# Side-chain swaps in a minibinder against a bacterial dienelactone hydrolase domain-containing protein

The surface covered here, on a bacterial dienelactone hydrolase domain-containing protein, is an exposed strand with helices on either side. A 66-residue minibinder lays its second strand along the target's strand and rests a helix on each flank. All structures and changes in binding below come from computation, not experiment.

Target sequence: MAAIQNKNVKAVAAYEPGGFVFPEGEVPSKIDGLTGGCAGIPVSTSDFSRLTQIPVVLYFGDYIPEKPSKNLGDENWRVRLQMARKFVETINRHGGNATLVELPKMGIYGNTHFLMQDLNNKRLAELLNDWLVENKL

Starting binder: QLSELFENLKEALKKRPDKPIGFFFSPNGNYAIVVIMKKPVKEFDEKTKEEIRKFVKKNFGIDIKL

Computed backbone of the complex, before any changes:
Amino acid sequence: MAAIQNKNVKAVAAYEPGGFVFPEGEVPSKIDGLTGGCAGIPVSTSDFSRLTQIPVVLYFGDYIPEKPSKNLGDENWRVRLQMARKFVETINRHGGNATLVELPKMGIYGNTHFLMQDLNNKRLAELLNDWLVENKL
Amino acid sequence: QLSELFENLKEALKKRPDKPIGFFFSPNGNYAIVVIMKKPVKEFDEKTKEEIRKFVKKNFGIDIKL
Repeated sequence: MAAIQNKNVKAVAAYEPGGFVFPEGEVPSKIDGLTGGCAGIPVSTSDFSRLTQIPVVLYFGDYIPEKPSKNLGDENWRVRLQMARKFVETINRHGGNATLVELPKMGIYGNTHFLMQDLNNKRLAELLNDWLVENKL
Repeated sequence: QLSELFENLKEALKKRPDKPIGFFFSPNGNYAIVVIMKKPVKEFDEKTKEEIRKFVKKNFGIDIKL
């Protein structure tokens, strides 16, 4: 019943997450897709505030369309990326420190959605280390 | 496959020897999460580990084992 306070998590980095939480009353409309779309997940304002107290970074790779796609896998990533953008915006609107890194916008191309098999996985690890340094972690 | 990104993350972060970092992967390998913690996992009691697990599960949707 008491709110779970977790001062033991200092930062989180997530690689291509598929689900995103929002404070009750600020859950975006579901983003419809060809195979089911992406809905935001409501959490209490108290729970969401814990997320705003730590640095959060999300990394998304290549091959994510901006417009509806006939490739059903790519379409799922389209709607997830759109929801990820809303998630980062919402954290920051609440005074948090969230960053969305779309790797192609940094000139890093070719990352698939099976990140373990990508040739540039070393670059991804180096990017994470740089982010940790920037946040004094 | 799953272990390759994990090994590359470990190698890149090797220069940070006192950072208590957990690496977790979804079963299908299309999602990975790195959790930076206040201290090494084995220094937490089981109650605190459960609180960390619940935090990560609730906010990022992955069930981590500490």

Each mutant is built on and compared with the baseline, meaning the best design so far. Swaps are always in the binder, and the residues they contact are the target's.

## L9V/R16Q/Y31W/F55H

Our calculations indicate that L9V/R16Q/Y31W/F55H strongly disfavors complex formation. In the baseline, L9 touches target A125, R16 meets L132 and L137, Y31 lies against P17, and F55 sits among V9, R50 and I54. The mutant has no reliable pose, so its contacts can't be read and no single swap can be blamed.

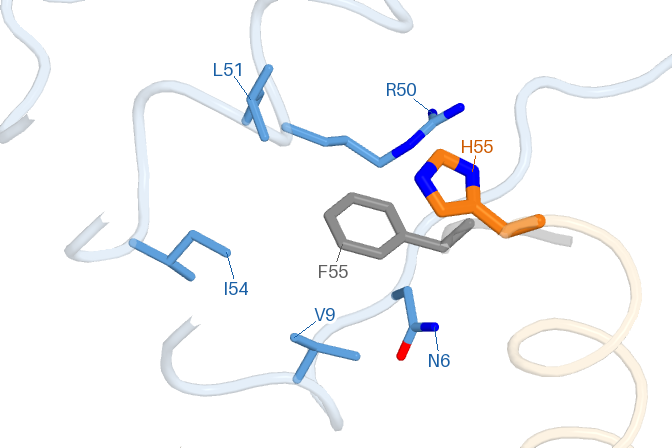
F55H, laid onto the baseline pose near target V9, R50 and I54, with the old side chain gray, the new one orange and target residues blue. The close-ups each come from a single predicted structure, whose polar contacts are dashed; the text goes by what most predictions agree on, which may be fewer bonds.

## F55S

The F55S mutant's predicted grip is far looser than before, and it finds no dependable pose. Serine is small and polar, so it probably cannot replace the ring in the binder's second helix that covers target V9, I54 and part of R50.

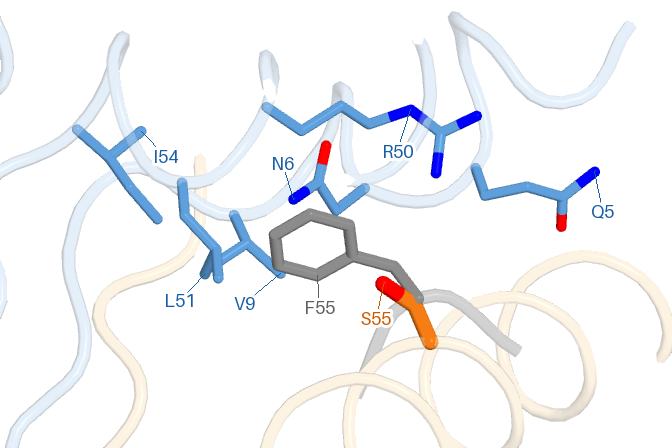
F55S, with target V9, R50, L51 and I54.

## I21L/V35L/K58R/F60L

With I21L/V35L/K58R/F60L, the binder is expected to bind much less tightly. F60 spans target V12, L51 and V56, whereas leucine reaches only V12. R58 keeps the salt bridge to target D47 but leaves V43 and brings positive charge near R50. L35 moves from target V9 to V12, and position 21 loses a marginal contact. Thinner hydrophobic packing and charge repulsion could both contribute.

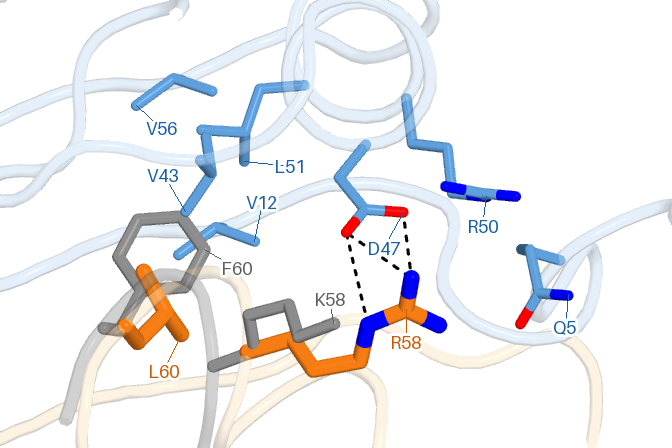
K58R and F60L, with target V12, D47, R50, L51 and V56.

## F55M

Our calculations indicate that F55M weighs heavily against complex formation, again leaving no trustworthy pose. Methionine is hydrophobic, so greasiness alone seems insufficient beside target V9 and I54. The flat, rigid shape of phenylalanine may matter too.

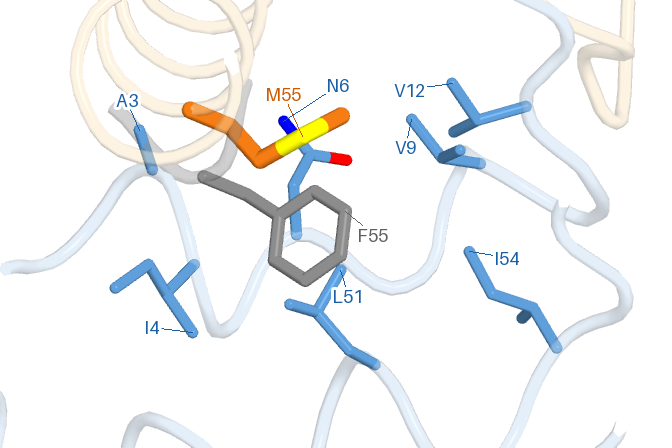
F55M, with target N6, V9, L51 and I54.

## A32L

The A32L mutant's modelled grip is tighter than before. Position 32, on the pairing strand, keeps its backbone hydrogen bond and side-chain contact with target Y15, while binder F25 loses touch with M116. No new partner explains the gain, though leucine may fill the space beside Y15 better than alanine. A32L joins the baseline.

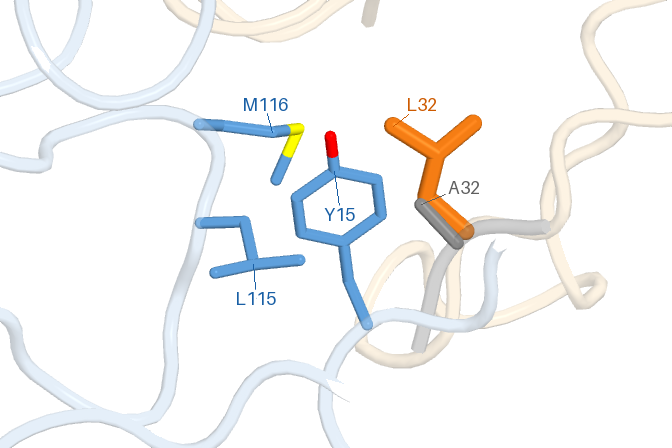
A32L, with target Y15, L115 and M116.

## L13F/N30H/L32Q/N59Q

With L13F/N30H/L32Q/N59Q, the binder is expected to bind less tightly. Yet F13 settles against target L132, H30 retains F114, Q32 adds M116, and Q59 adds a hydrogen bond to the D47 backbone. Binder Y31 does lose target A14. The contacts don't readily explain the decline, although putting polar glutamine in a largely hydrophobic spot at 32 may carry a cost.

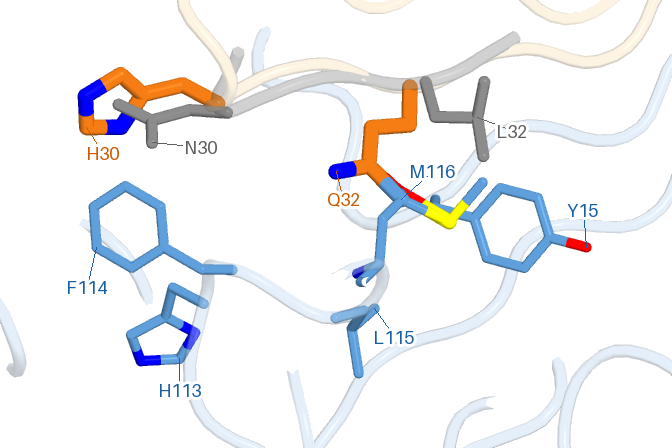
L32Q and N30H, with target Y15, F114 and M116.

## L2V/S3L/K38R/K58R

Our calculations indicate that L2V/S3L/K38R/K58R disfavors complex formation. V2 gives up a faint contact with target M116, position 3 stays out of the interface, and R38 meets target N8 and K10 just as lysine does. R58 again keeps D47, loses V43 and approaches R50. That repeated meeting of positive charges is a reasonable suspect, but it isn't tested alone.

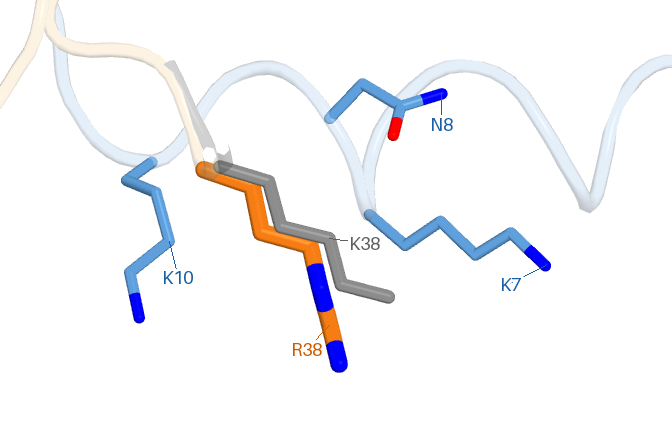
K38R, with target K7, N8 and K10.

## A12M/R16Y/K38D/G61L

The A12M/R16Y/K38D/G61L mutant's predicted grip is tighter than before. Where alanine only grazes the target's helix, M12 lies across A125, L128 and N129. L61 reaches target G19, V21 and I41, which glycine leaves untouched. D38 adds a hydrogen bond to target N8 and replaces a positive charge beside K10 with a negative one. Y16 rests on L137, giving up arginine's hydrogen bond there and its contact with L132.

Broader hydrophobic coverage and better charge matching are both plausible, and the credit can't be divided. All four swaps enter the baseline.

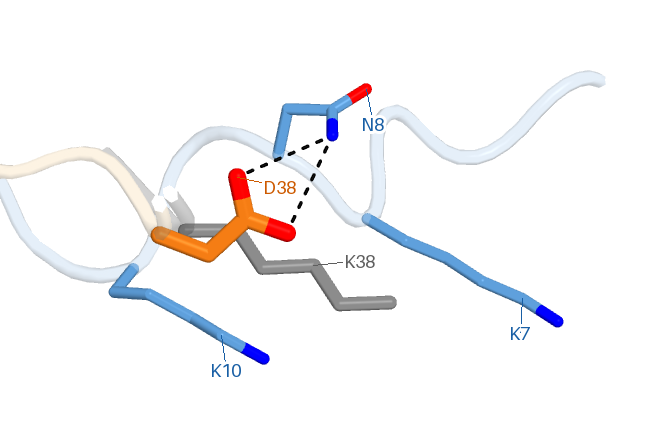
K38D, with target K7, N8 and K10.

## T48E

With T48E, the binder is expected to bind about as tightly. Threonine and glutamate both just skim target N8, which suggests a peripheral position. A hydrogen bond appears between binder Y16 and target N129 without a clear benefit, and the baseline keeps T48.

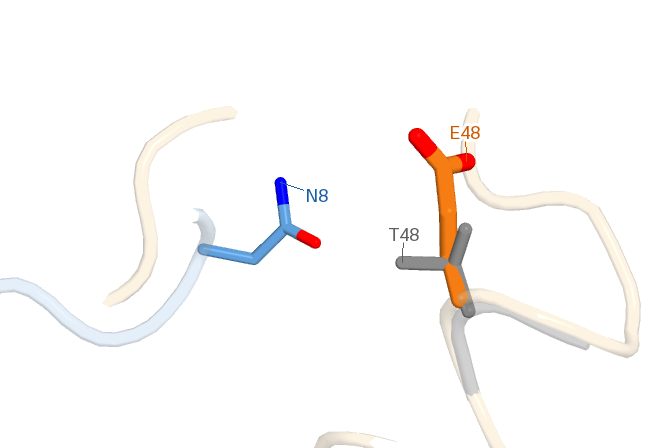
T48E, with target N8.

## L2F/N8A/N30D/N59V

Our calculations indicate that L2F/N8A/N30D/N59V favors complex formation. Position 2 moves from target M116 to Y15, which binder L5 now also touches. Binder A8 gains target N121, Q1 gains F114, and V59 retains L51. On the other side of the ledger, D30 loses a hydrogen bond to the H113 backbone, and binder E4 sits near the like-charged D118. Better packing of the first helix around Y15 may outweigh those costs. The four swaps are carried forward together.

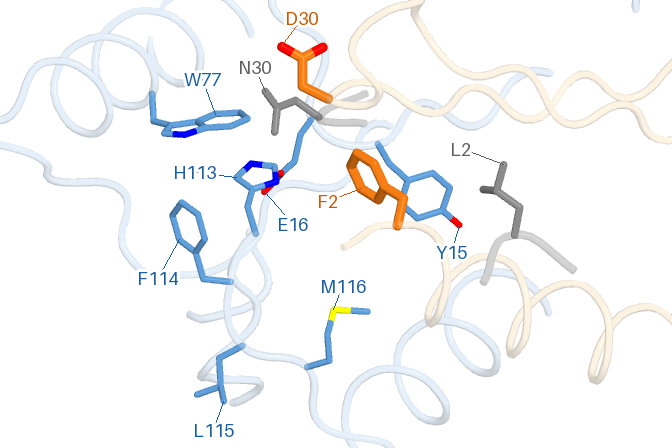
N30D and L2F, with target Y15, E16, H113 and M116.

## L32F

The L32F mutant's computed grip is far looser than before. Phenylalanine keeps the backbone bond and contact with target Y15, and binder I33 gains A14, but binder L9 loses Y15 and Q1 loses F114. The ring may crowd the first helix away. Since leucine is favored over both alanine and phenylalanine, this space appears to suit an intermediate size.

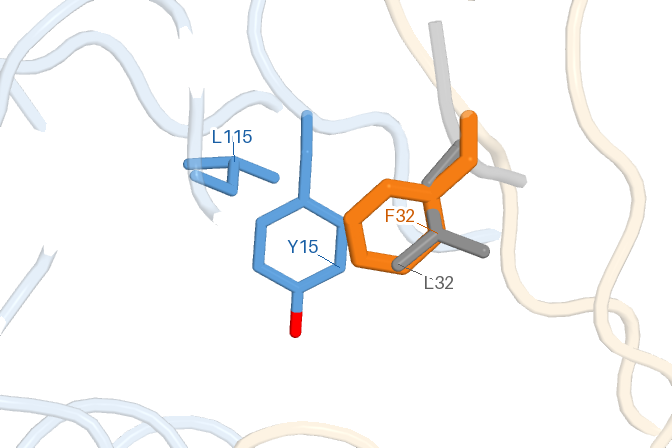
L32F, with target Y15 and L115.

## L32R/I33V/F55Y/L61F

With L32R/I33V/F55Y/L61F, the binder is expected to bind far less tightly. Y55 retains target R50 but loses N6, V9 and I54, and the shorter V33 only brushes V12. R32 trades packing against Y15 for a hydrogen bond to the H113 backbone, while binder F2 also leaves Y15. F61 adds target F20. The lost hydrophobic contacts probably outweigh these additions.

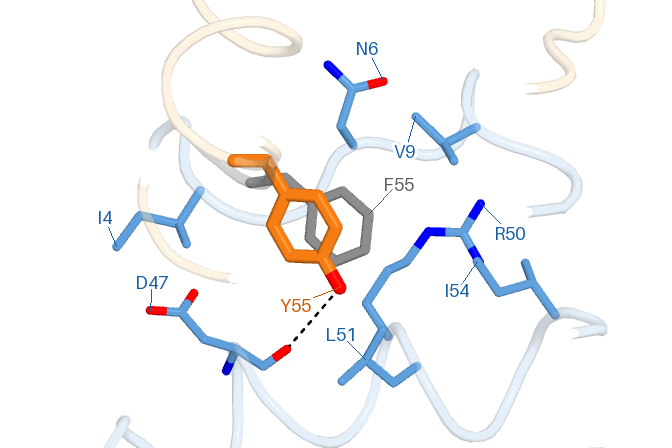
F55Y, with target N6, V9, R50 and I54.

## Y16F/Y31F/D38N/L61I

Our calculations indicate that Y16F/Y31F/D38N/L61I strongly disfavors complex formation. Without their hydroxyls, F16 loses the hydrogen bond to target N129 and contact with L132, and F31 only grazes P17. I61 no longer reaches G19. N38 gains a hydrogen bond to the target K7 backbone but gives up the negative charge beside K10. These conservative swaps may add up to a substantial cost.

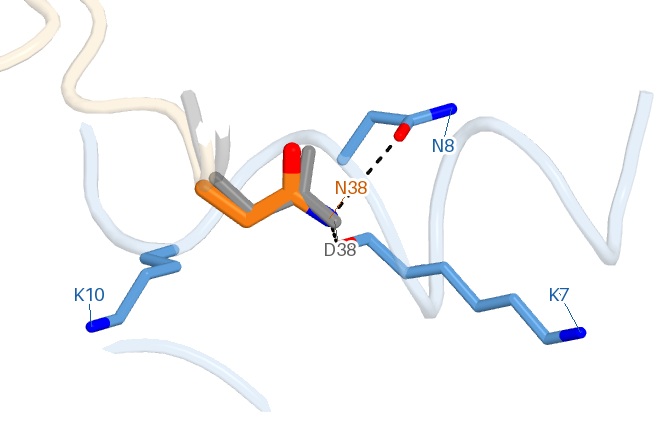
D38N, with target K7, N8 and K10.

## E4I/Y16R/K19E/I33V

The E4I/Y16R/K19E/I33V mutant's predicted grip is much looser than before. I4 removes the like-charge pairing with target D118 and touches Q117 and N121, while R16 hydrogen-bonds to N129 and the L137 backbone. However, E19 loses lysine's hydrogen bond to L137, V33 loosens from target V12, and binder F2 leaves Y15. L137 ends the target chain, so its carboxylate may suit lysine better than glutamate.

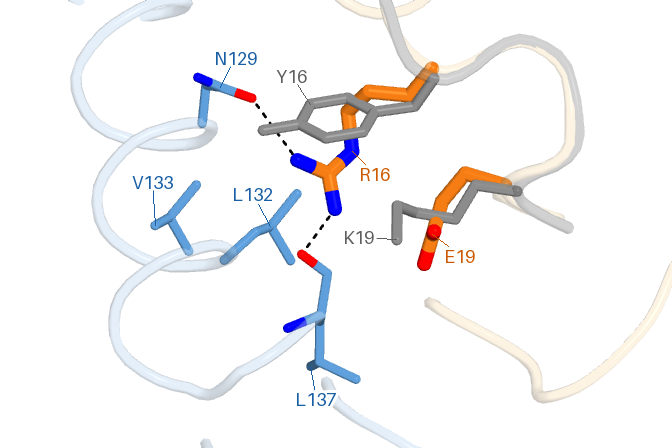
Y16R and K19E, with target N129, L132 and L137.

## Q1L/L5V/I36V/F55N

With Q1L/L5V/I36V/F55N, the binder is expected to bind much less tightly, and its pose shifts. N55 abandons the whole phenylalanine site for target A2. V36 preserves the strand pairing but falls short of L132. L1 moves from target F114 to Q117, and V5 from Y15 and L124 to M116 and N121. Given the single swaps at 55, losing that ring is a likely contributor.

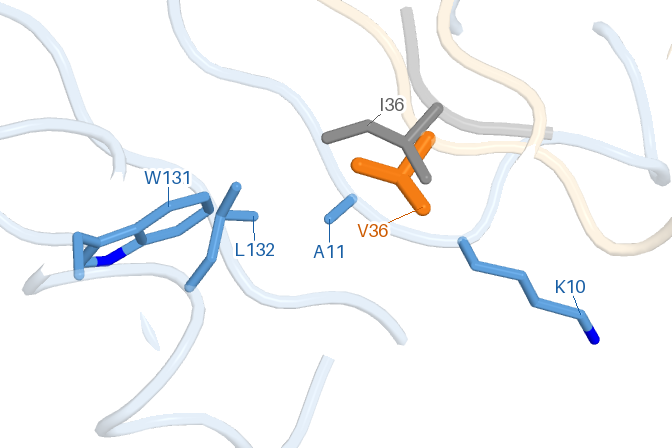
I36V, with target K10, A11 and L132.

## M12W/L13F/K19M/F60S

Our calculations indicate that M12W/L13F/K19M/F60S sharply disfavors complex formation. No credible pose emerges, so only the baseline contacts offer clues. Serine is too small to replace F60 across target V12, L51 and V56, and M19 lacks lysine's amine for bonding to L137. W12 and F13 might also crowd the target helix around L128 and L132.

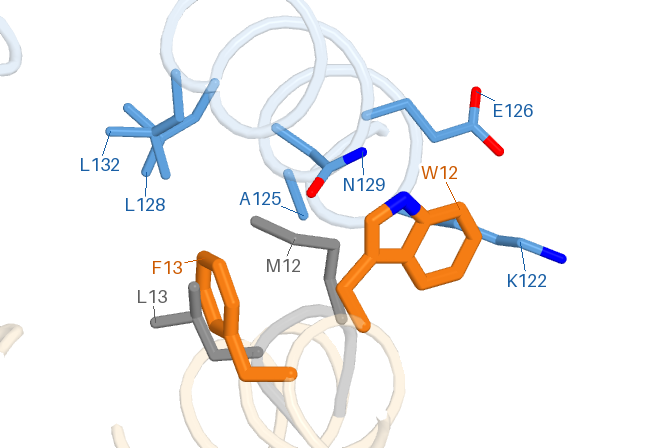
M12W and L13F, with target A125, L128, N129 and L132.

## I33V/V34I/D38N/F60Y

The I33V/V34I/D38N/F60Y mutant's modelled grip is far looser than before. I34 and N38 preserve their predecessors' contacts, but V33 again slackens against target V12, and Y60 makes no lasting contact at all. Binder I52 and F55 also lose target V9. A hydroxyl may be hard to bury among V12, L51 and V56, which could unsettle the second helix.

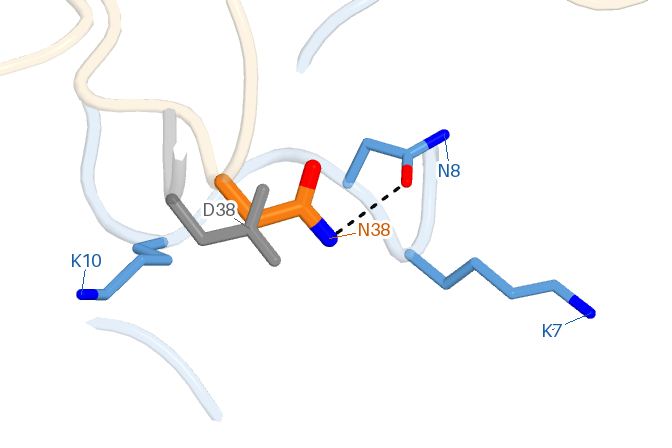
D38N, with target K7, N8 and K10.

## F2Y/M12V/L13D/F60L

With F2Y/M12V/L13D/F60L, the binder is expected to bind far less tightly, in a shifted pose. Y2 leaves target Y15 for M116, binder V12 only skims the helix that methionine covers, and D13 loses a light touch on L132. L60 lets go of target L51 and V56 and scarcely reaches the target's V12. Packing thins on both flanks, which probably explains the decline.

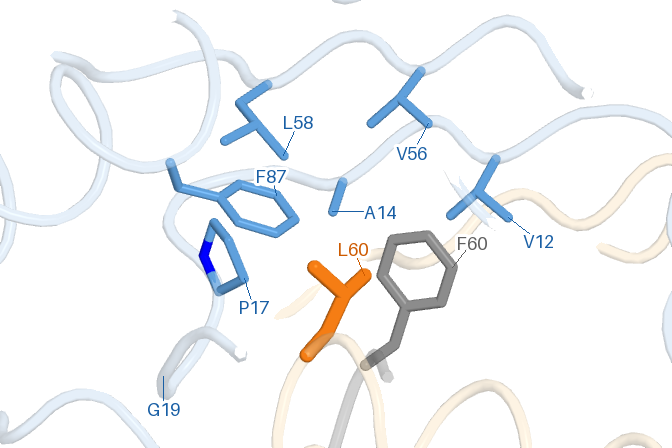
F60L, with target V12, G19 and V56.

## V34Y

Our calculations indicate that V34Y strongly disfavors complex formation. The backbone bond to target A13 survives, but the side chain leaves Y15 for A13 and L128. Binder F2 also loses Y15, and Q1 loses F114. As with L32F, an aromatic ring on this strand seems to displace the first helix.

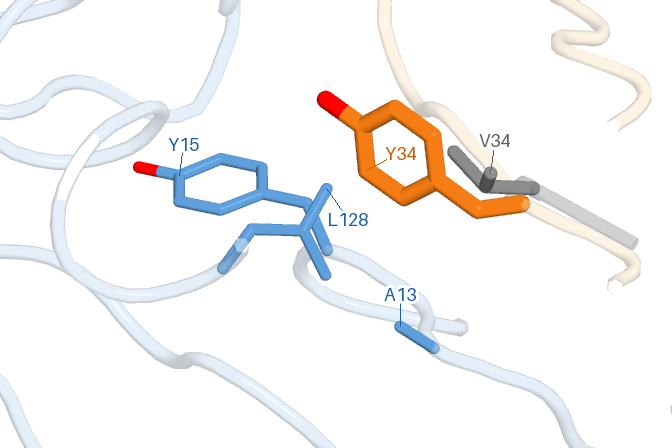
V34Y, with target A13, Y15 and L128.

## The overall best design

The best design combines A32L, A12M/R16Y/K38D/G61L and L2F/N8A/N30D/N59V. It is predicted to bind far better than the starting binder, and its modelled interface is a confident one.

Final binder: QFSELFEALKEMLKKYPDKPIGFFFSPNGDYLIVVIMDKPVKEFDEKTKEEIRKFVKKVFLIDIKL

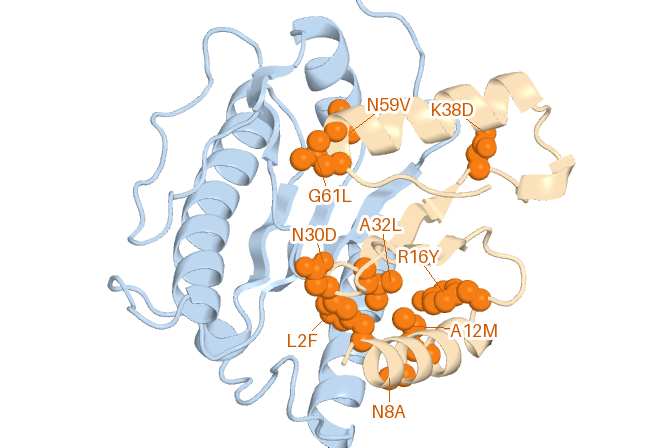
The final complex, with the target pale blue, the binder pale orange and side chains changed from the start as orange spheres.

## What this target wants

The predictions favor backbone pairing from binder positions 32, 34, 36 and 38 to the target stretch from N8 to Y15, with aliphatic side chains along the strand. Leucine is preferred at 32 and valine at 34, where single swaps to aromatics are very costly. The best design also keeps I33 against target V12 and I36 reaching L132.

On one flank, the clearest preference is for F55 over target V9, R50 and I54, since neither serine nor methionine substitutes. F60 appears to play a similar part at V12, L51 and V56, although it is only changed alongside other positions. Nearby, the favored design has L61 covering V21 and I41, and K58 pairing with D47.

On the other flank, the predictions favor hydrophobic F2, L5 and L9 around target Y15, and a long M12 across A125 and L128. At the edges, they favor Y16 and K19 as hydrogen-bond partners for target N129 and L137, and acidic D38 beside K10. These preferences come from grouped swaps and are less certain.

The calculations argue against replacing either phenylalanine anchor or overfilling the strand. More tentatively, they also discourage shortening buried side chains and placing arginine near target R50. Extra hydrogen bonds do not rescue predicted binding in the mutants that lose hydrophobic fit.